Q: The target is a MIP18 family-like domain-containing protein from Bacteroidota: MNTIFDLAQRITKVEHPYIKNSLTNLGIVTDIDLEDDLVQLEFVWPFPNIPIREELIASIENVVNDLGFKLSFTERIMTPQEKNEFLVLEKSGWKGKPKA

The starting binder is a nanobody: DVQLVESGGGLVQPGGSLRLSCAASGRPISDNTMGWFRQAPGKAREFVVAIKPSGSTDDAVSLEGRFTISRDNAKNTVYLQINSLRPEDTAVYYCASAVRRRGRIGSGLVLEVYWGQGTLVTVSS

Predicted complex (target, then binder):
Amino acid sequence: MNTIFDLAQRITKVEHPYIKNSLTNLGIVTDIDLEDDLVQLEFVWPFPNIPIREELIASIENVVNDLGFKLSFTERIMTPQEKNEFLVLEKSGWKGKPKA
Amino acid sequence: DVQLVESGGGLVQPGGSLRLSCAASGRPISDNTMGWFRQAPGKAREFVVAIKPSGSTDDAVSLEGRFTISRDNAKNTVYLQINSLRPEDTAVYYCASAVRRRGRIGSGLVLEVYWGQGTLVTVSS
């Protein structure tokens, strides 16, 4: 049986493909909740039309599905303050393009 | 940010009962999902039972209802009642708290888990 504890352990370890930080620390994934077998959360994008939007959603959806849960999410754009905070983390943690 | 201290473990006979306590500090237990896990020697830690902020509970089906979680919000303490104890219930029992706290960016909440140090239950004839 998987629980909110398993969800927390797994989902906080999902990292951005290009930034040395988790999606939760970057503020991209927030407000995670579990009711029965349904995970609810919000994606918060630093820009409209993020080129890797579908890849980021899939990385979270894969974890949720591996635990046997269903995913429901909302989306919004970061406020100017949130975006400024995100850009500091992006700059300090930028990985560059993956080689392997 | 949250500290959890388990107590009440010890040596008990098969068929007996035991109540474990988990004293929490830092945040009200009424705001968090609280849970009990156990780890037998040489085995992975496994889920036992949890209680949500609403008061609704979930338990591991394989434990056949022998484990009941309860809480006292005024004392900020969670309890595990273990009945009809069996030798296979011998394990270190851990309290856990799933906390929503403000994340690094903005006002959004992140989900984090805190663990206690554990209390040993030994079931032996």

Where do they meet?

A: Numbering each chain sequentially, the nanobody gathers around the target's helical I4, F5 and A8, while its CDR3 loop reaches target T30 to D33 and the helix bearing E85. All structures and binding effects here are computed, not measured. Each variant is compared with the reference, the best design so far.

Q: Binder A96 rests against target F5. What does A96I do?

A: It is predicted to leave binding about the same. Isoleucine still meets F5, apparently with room to fit. The start remains the reference.

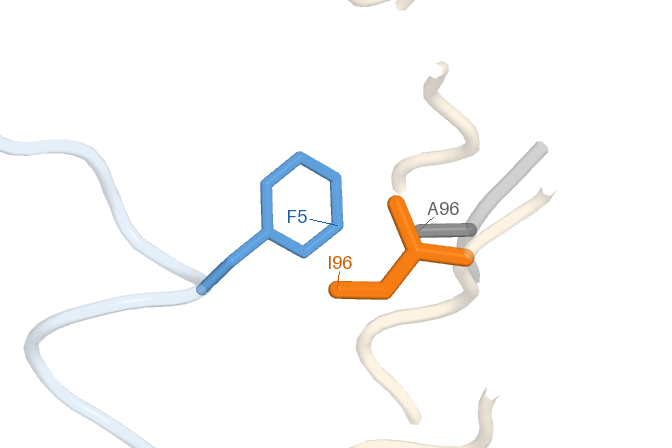
A96I beside target F5, with the old side chain gray, the new one orange and the target blue. In every panel, a dashed line is a polar contact in that particular model; the text follows the consensus of the predictions, so the two can differ.

Q: And L111V, where leucine contacts target I4 and A8?

A: Little change is predicted, so leucine stays. Valine reaches both residues, suggesting that a shorter hydrophobic side chain suffices.

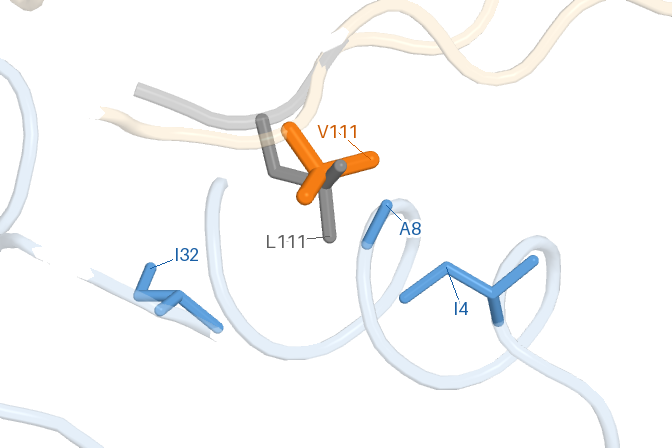
L111V with target I4, A8 and I32.

Q: What about A96I with I105S? Binder I105 touches target L26, G27, E82, E85, F86 and L89.

A: The pair is predicted to weaken binding. Serine keeps only contact with E82 and a backbone hydrogen bond to E85. Since A96I alone is neutral, lost hydrophobic packing at 105 is the likely cause.

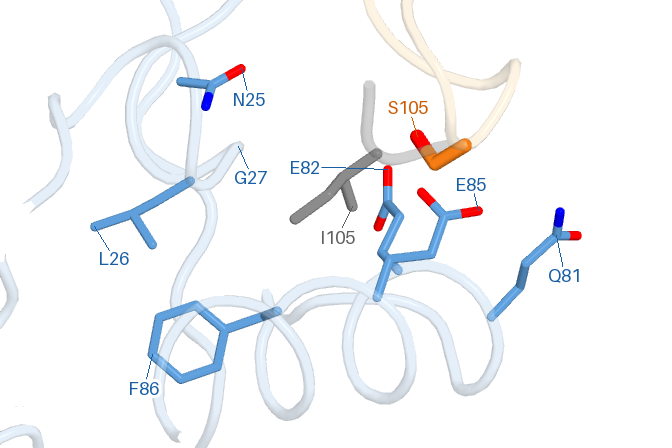
I105S among target L26, G27, E82, E85 and F86.

Q: Binder R100 hydrogen-bonds to the target's I32 backbone and forms a salt bridge with D33. What if R100M accompanies L111Y, beside target I4 and A8?

A: This variant is predicted to impair binding severely. Methionine finds no steady partner, while tyrosine still meets I4 and A8. Lost polar bonds or aromatic bulk could be responsible.

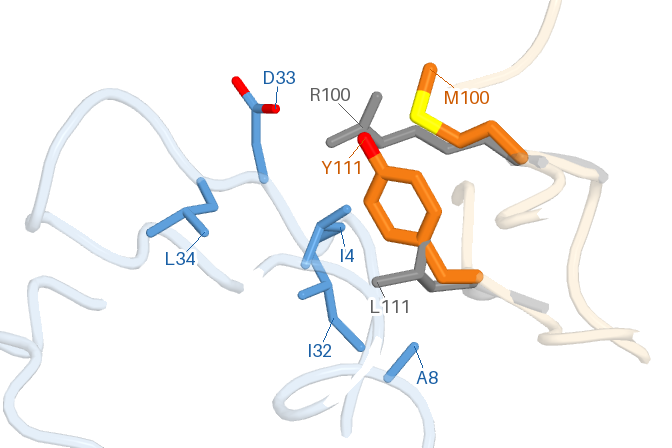
L111Y and R100M with target I4, A8, I32 and D33.

Q: Binder L109 hydrogen-bonds through its backbone to target T30 and D31. How does L109F fare?

A: Predicted binding holds level, and the edit is not kept. Those bonds persist, plausibly because they need no particular side chain, though binder R100 loses its salt bridge.

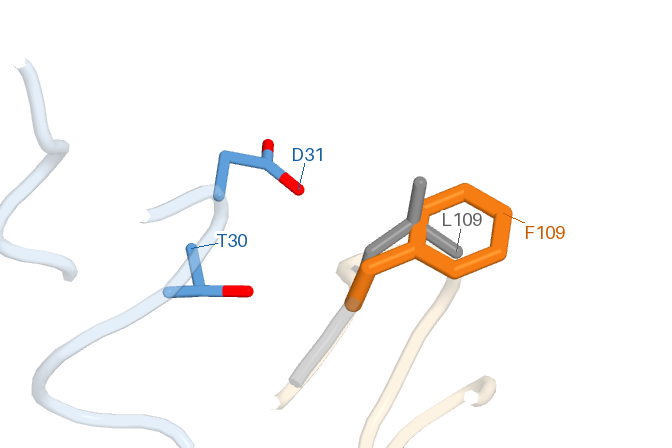
L109F beside target T30 and D31.

Q: Binder A98 also lies against target F5. What happens with A98W?

A: It is predicted to weaken binding greatly. No reliable pose emerges, so there are no contacts to read. Tryptophan may simply be too large for the space.

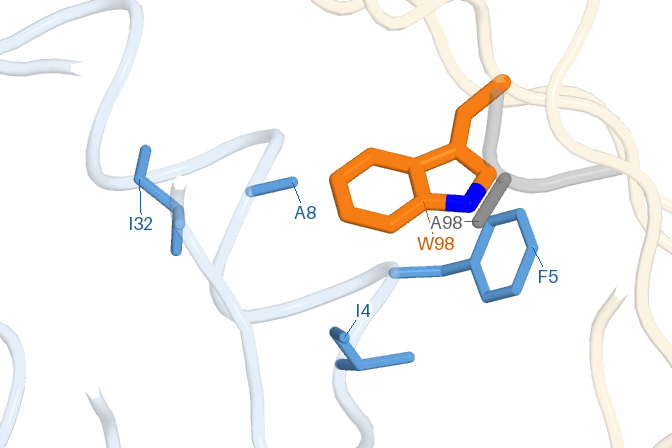
A98W with target I4, F5, A8 and I32.

Q: What about G108R, at a glycine that only grazes target T30 and D31?

A: That is predicted to impair binding sharply. Arginine forms salt bridges with target D31 and E42 but approaches the target's positive R76, and binder I105 loses target F86 and L89. Repulsion or a displaced loop may outweigh the new bridges.

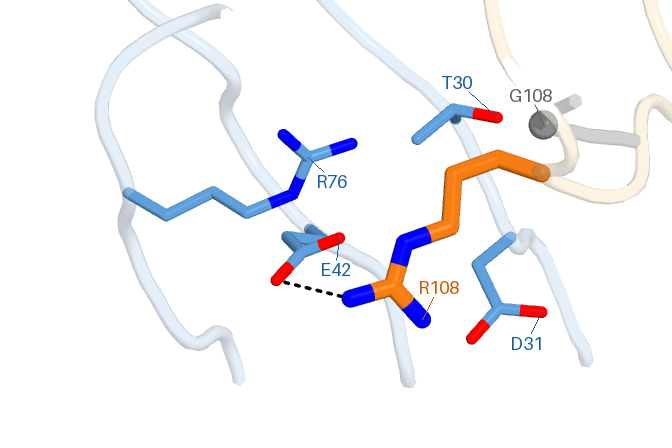
G108R with target T30, D31, E42 and R76.

Q: Binder K52 brushes target D36. What does K52S do together with L109P, at the backbone link to target T30 and D31?

A: Together they are predicted to weaken binding greatly. Serine has no steady contact, and proline holds D31 but loses T30. Proline lacks an amide hydrogen and may distort the loop, though its effect is not isolated.

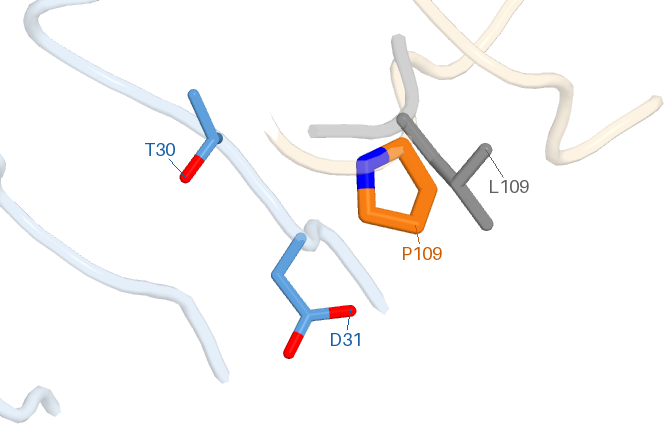
L109P beside target T30 and D31.

Q: Back at the alanine facing target F5, what about A96M?

A: Methionine is predicted to impair binding. It still touches F5, and the contacts do not explain the decline. Perhaps its longer chain fits less easily than alanine or isoleucine.

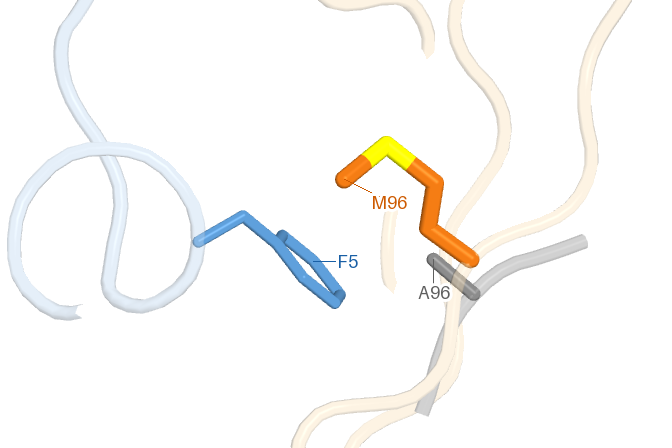
A96M beside target F5.

Q: How about I105V, in the target patch around L26 and F86, with L109N, beside target T30 and D31?

A: This variant is predicted to improve binding and becomes the reference. Valine keeps the patch except for L89, while asparagine retains the backbone bonds and adds a side-chain hydrogen bond to D31. Binder A50 also gains target F5. The added polar bond may help, but neither edit can be credited alone.

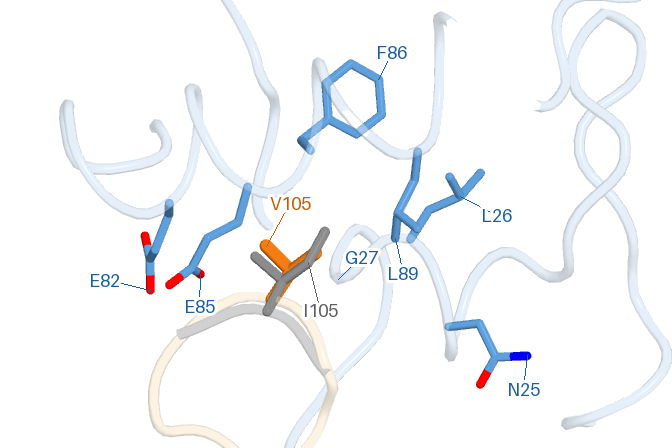
I105V among target L26, G27, E82, E85, F86 and L89.

Q: Binder T33 sits against target I4 and F5. What if T33L joins R100W, at the arginine bonded to target I32 and D33?

A: The combination is predicted to weaken binding severely. Leucine keeps only F5. Tryptophan meets I4 and retains the I32 bond, but cannot form the salt bridge. Two bulkier residues may crowd this region.

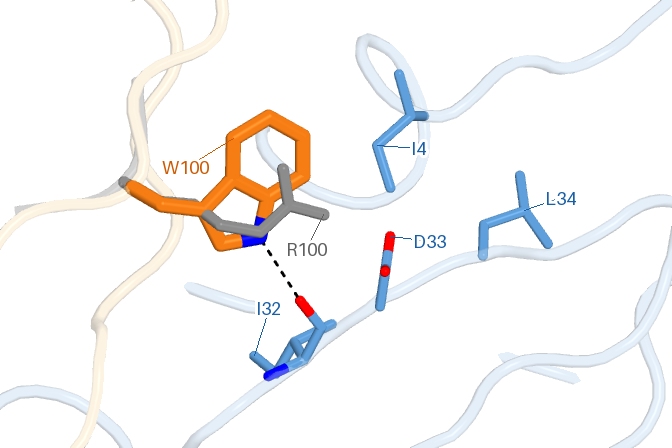
R100W with target I4, I32 and D33.

Q: And S107A with V113E? Binder S107 skims target E82, while V113 covers target F5, A8 and Q9.

A: They are predicted to impair binding. Alanine stays peripheral, glutamate loses F5, and binder W115 loses its hydrogen bond to Q9. A charge probably suits this largely nonpolar surface poorly, although S107A may contribute.

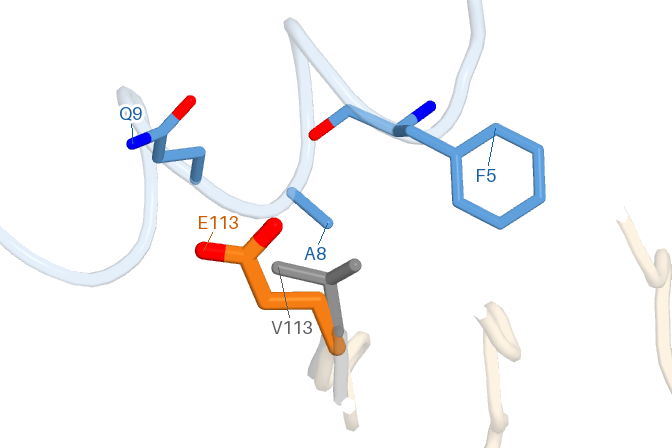
V113E with target F5, A8 and Q9.

Q: Binder V105 nestles among target L26, G27, E82, E85 and F86. What does V105W do?

A: It is predicted to weaken binding. Tryptophan contacts only target Q81 and E85, which suggests it cannot settle where valine and isoleucine do.

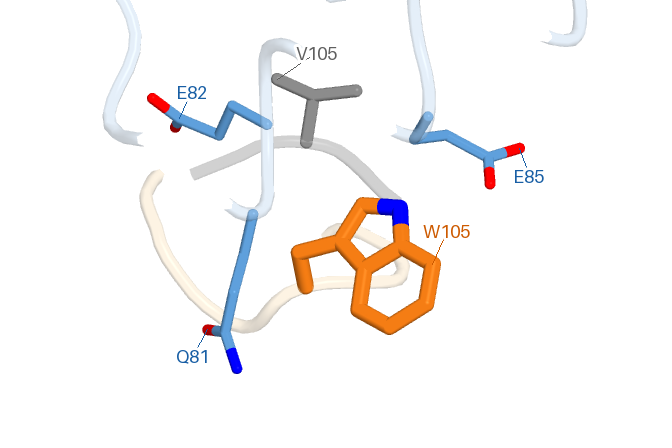
V105W with target Q81, E82 and E85, the old binder laid onto the new pose.

Q: What about S97M with G108K? The serine lightly touches target F5, and the glycine target T30 and D31.

A: This pair is predicted to impair binding greatly. Methionine adds no firm contact. Lysine forms a salt bridge with D31, but binder N109 loses a backbone bond there. Given G108R, a long positive side chain at 108 is the likelier culprit.

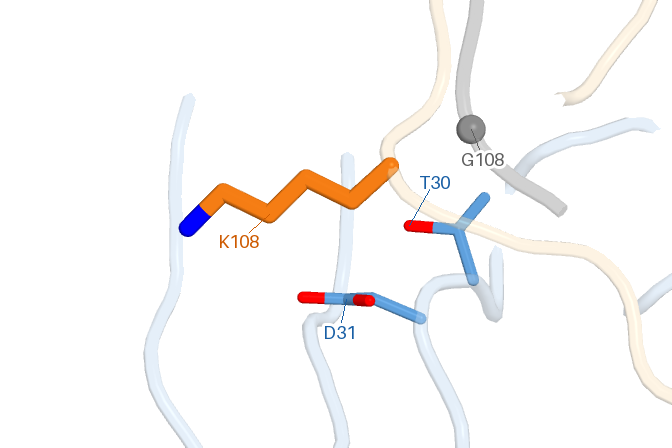
G108K beside target T30 and D31.

Q: Binder R104 makes only glancing contact with target N25, E85 and L89. How does R104Y fare?

A: Tyrosine is predicted to strengthen binding, and it joins the reference. It lies against N25, and binder R101 gains a hydrogen bond to that same residue. The ring may offer a steadier surface than flexible arginine.

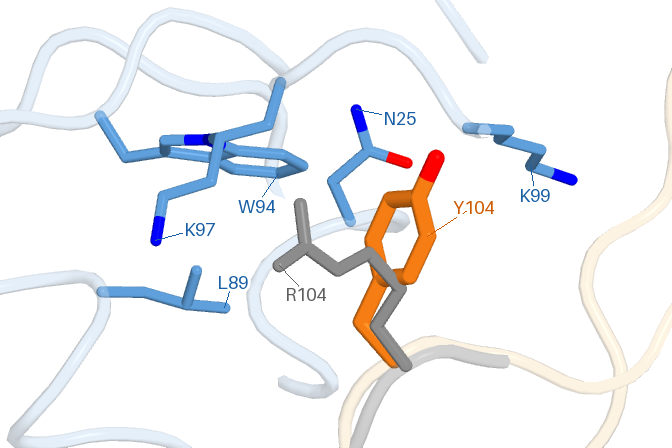
R104Y with target N25, L89 and W94.

Q: What if R101Q changes that partner of target N25, while V113L changes the valine on target F5, A8 and Q9?

A: The variant is predicted to weaken binding. Glutamine has no lasting contact, binder Y104 leaves N25, and leucine loses A8. Either disturbance could account for it.

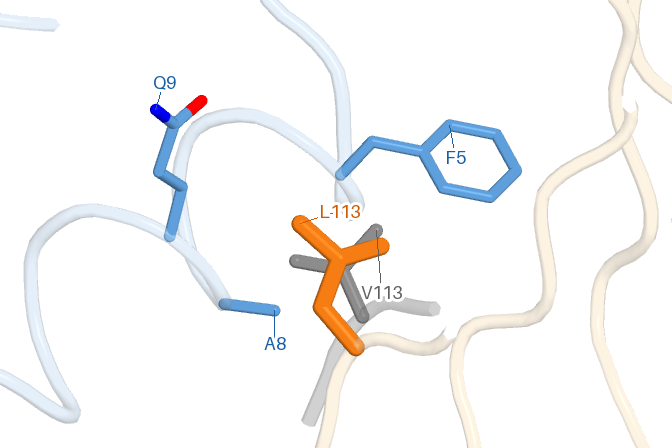
V113L with target F5, A8 and Q9.

Q: And G108S, at the glycine skirting target T30 and D31?

A: This edit is predicted to improve binding and is carried forward. Serine itself only brushes target G27 and T30, but binder N109 trades its backbone bonds to D31 for a side-chain bond to that residue's backbone. Serine may restrain the loop without the bulk of arginine or lysine, though the contacts do not settle this.

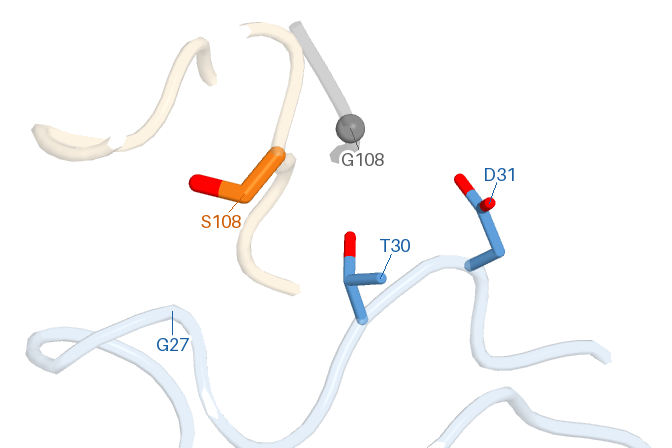
G108S with target G27, T30 and D31.

Q: What does R100M do alone, given arginine's bonds to target I32 and D33?

A: Binding is predicted to stay about the same, so the reference stands. Methionine scarcely reaches target D31 and I32, while binder N109 gains a hydrogen bond to target T30. The salt bridge looks dispensable, which points toward L111Y in the earlier pair, although the reference has since changed.

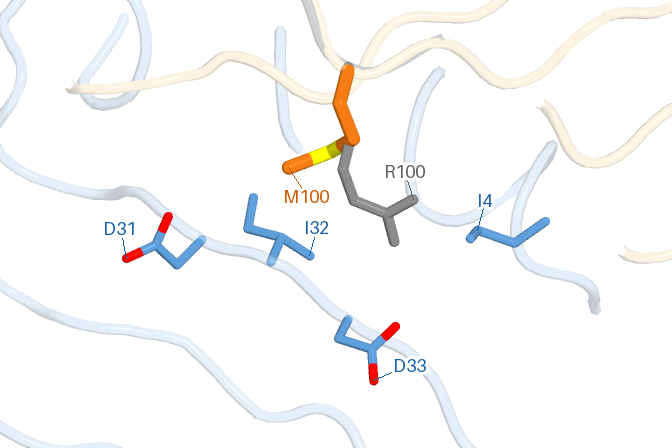
R100M with target I4, D31, I32 and D33.

Q: Which design comes out best?

A: The one carrying R104Y, I105V, G108S and L109N, which together are predicted to strengthen binding greatly over the start: DVQLVESGGGLVQPGGSLRLSCAASGRPISDNTMGWFRQAPGKAREFVVAIKPSGSTDDAVSLEGRFTISRDNAKNTVYLQINSLRPEDTAVYYCASAVRRRGYVGSSNVLEVYWGQGTLVTVSS

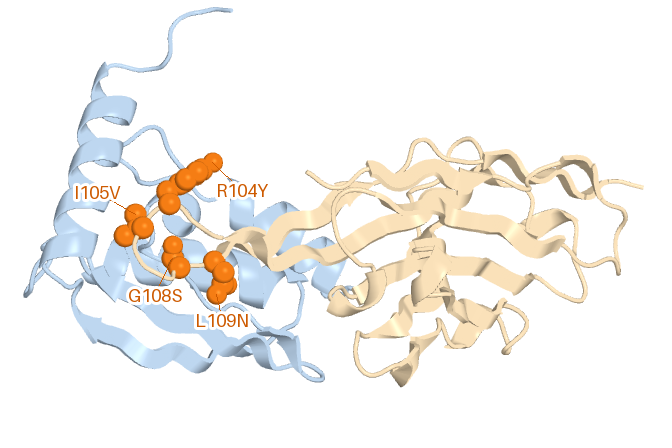
The final complex, with the target pale blue, the binder pale orange and side chains that differ from the start as orange spheres.

Q: What does this target want from a binder?

A: The predictions favor a snug, mostly nonpolar surface around target I4, F5 and A8, supplied by binder T33, F37, A50, A96, A98, L111 and V113. They also favor a branched aliphatic residue at binder 105, tyrosine at 104 with R101 against target N25, and a small serine at 108. Binder 109 is best able to hydrogen-bond with target T30 and D31 as asparagine, among the residues tried.

They disfavor tryptophan at binder 98 or 105, methionine at 96 and long positive side chains at 108. Paired edits also caution against serine at 105, proline at 109, tyrosine at 111 and glutamate at 113. Overall, close fit appears to matter more to predicted binding than added salt bridges.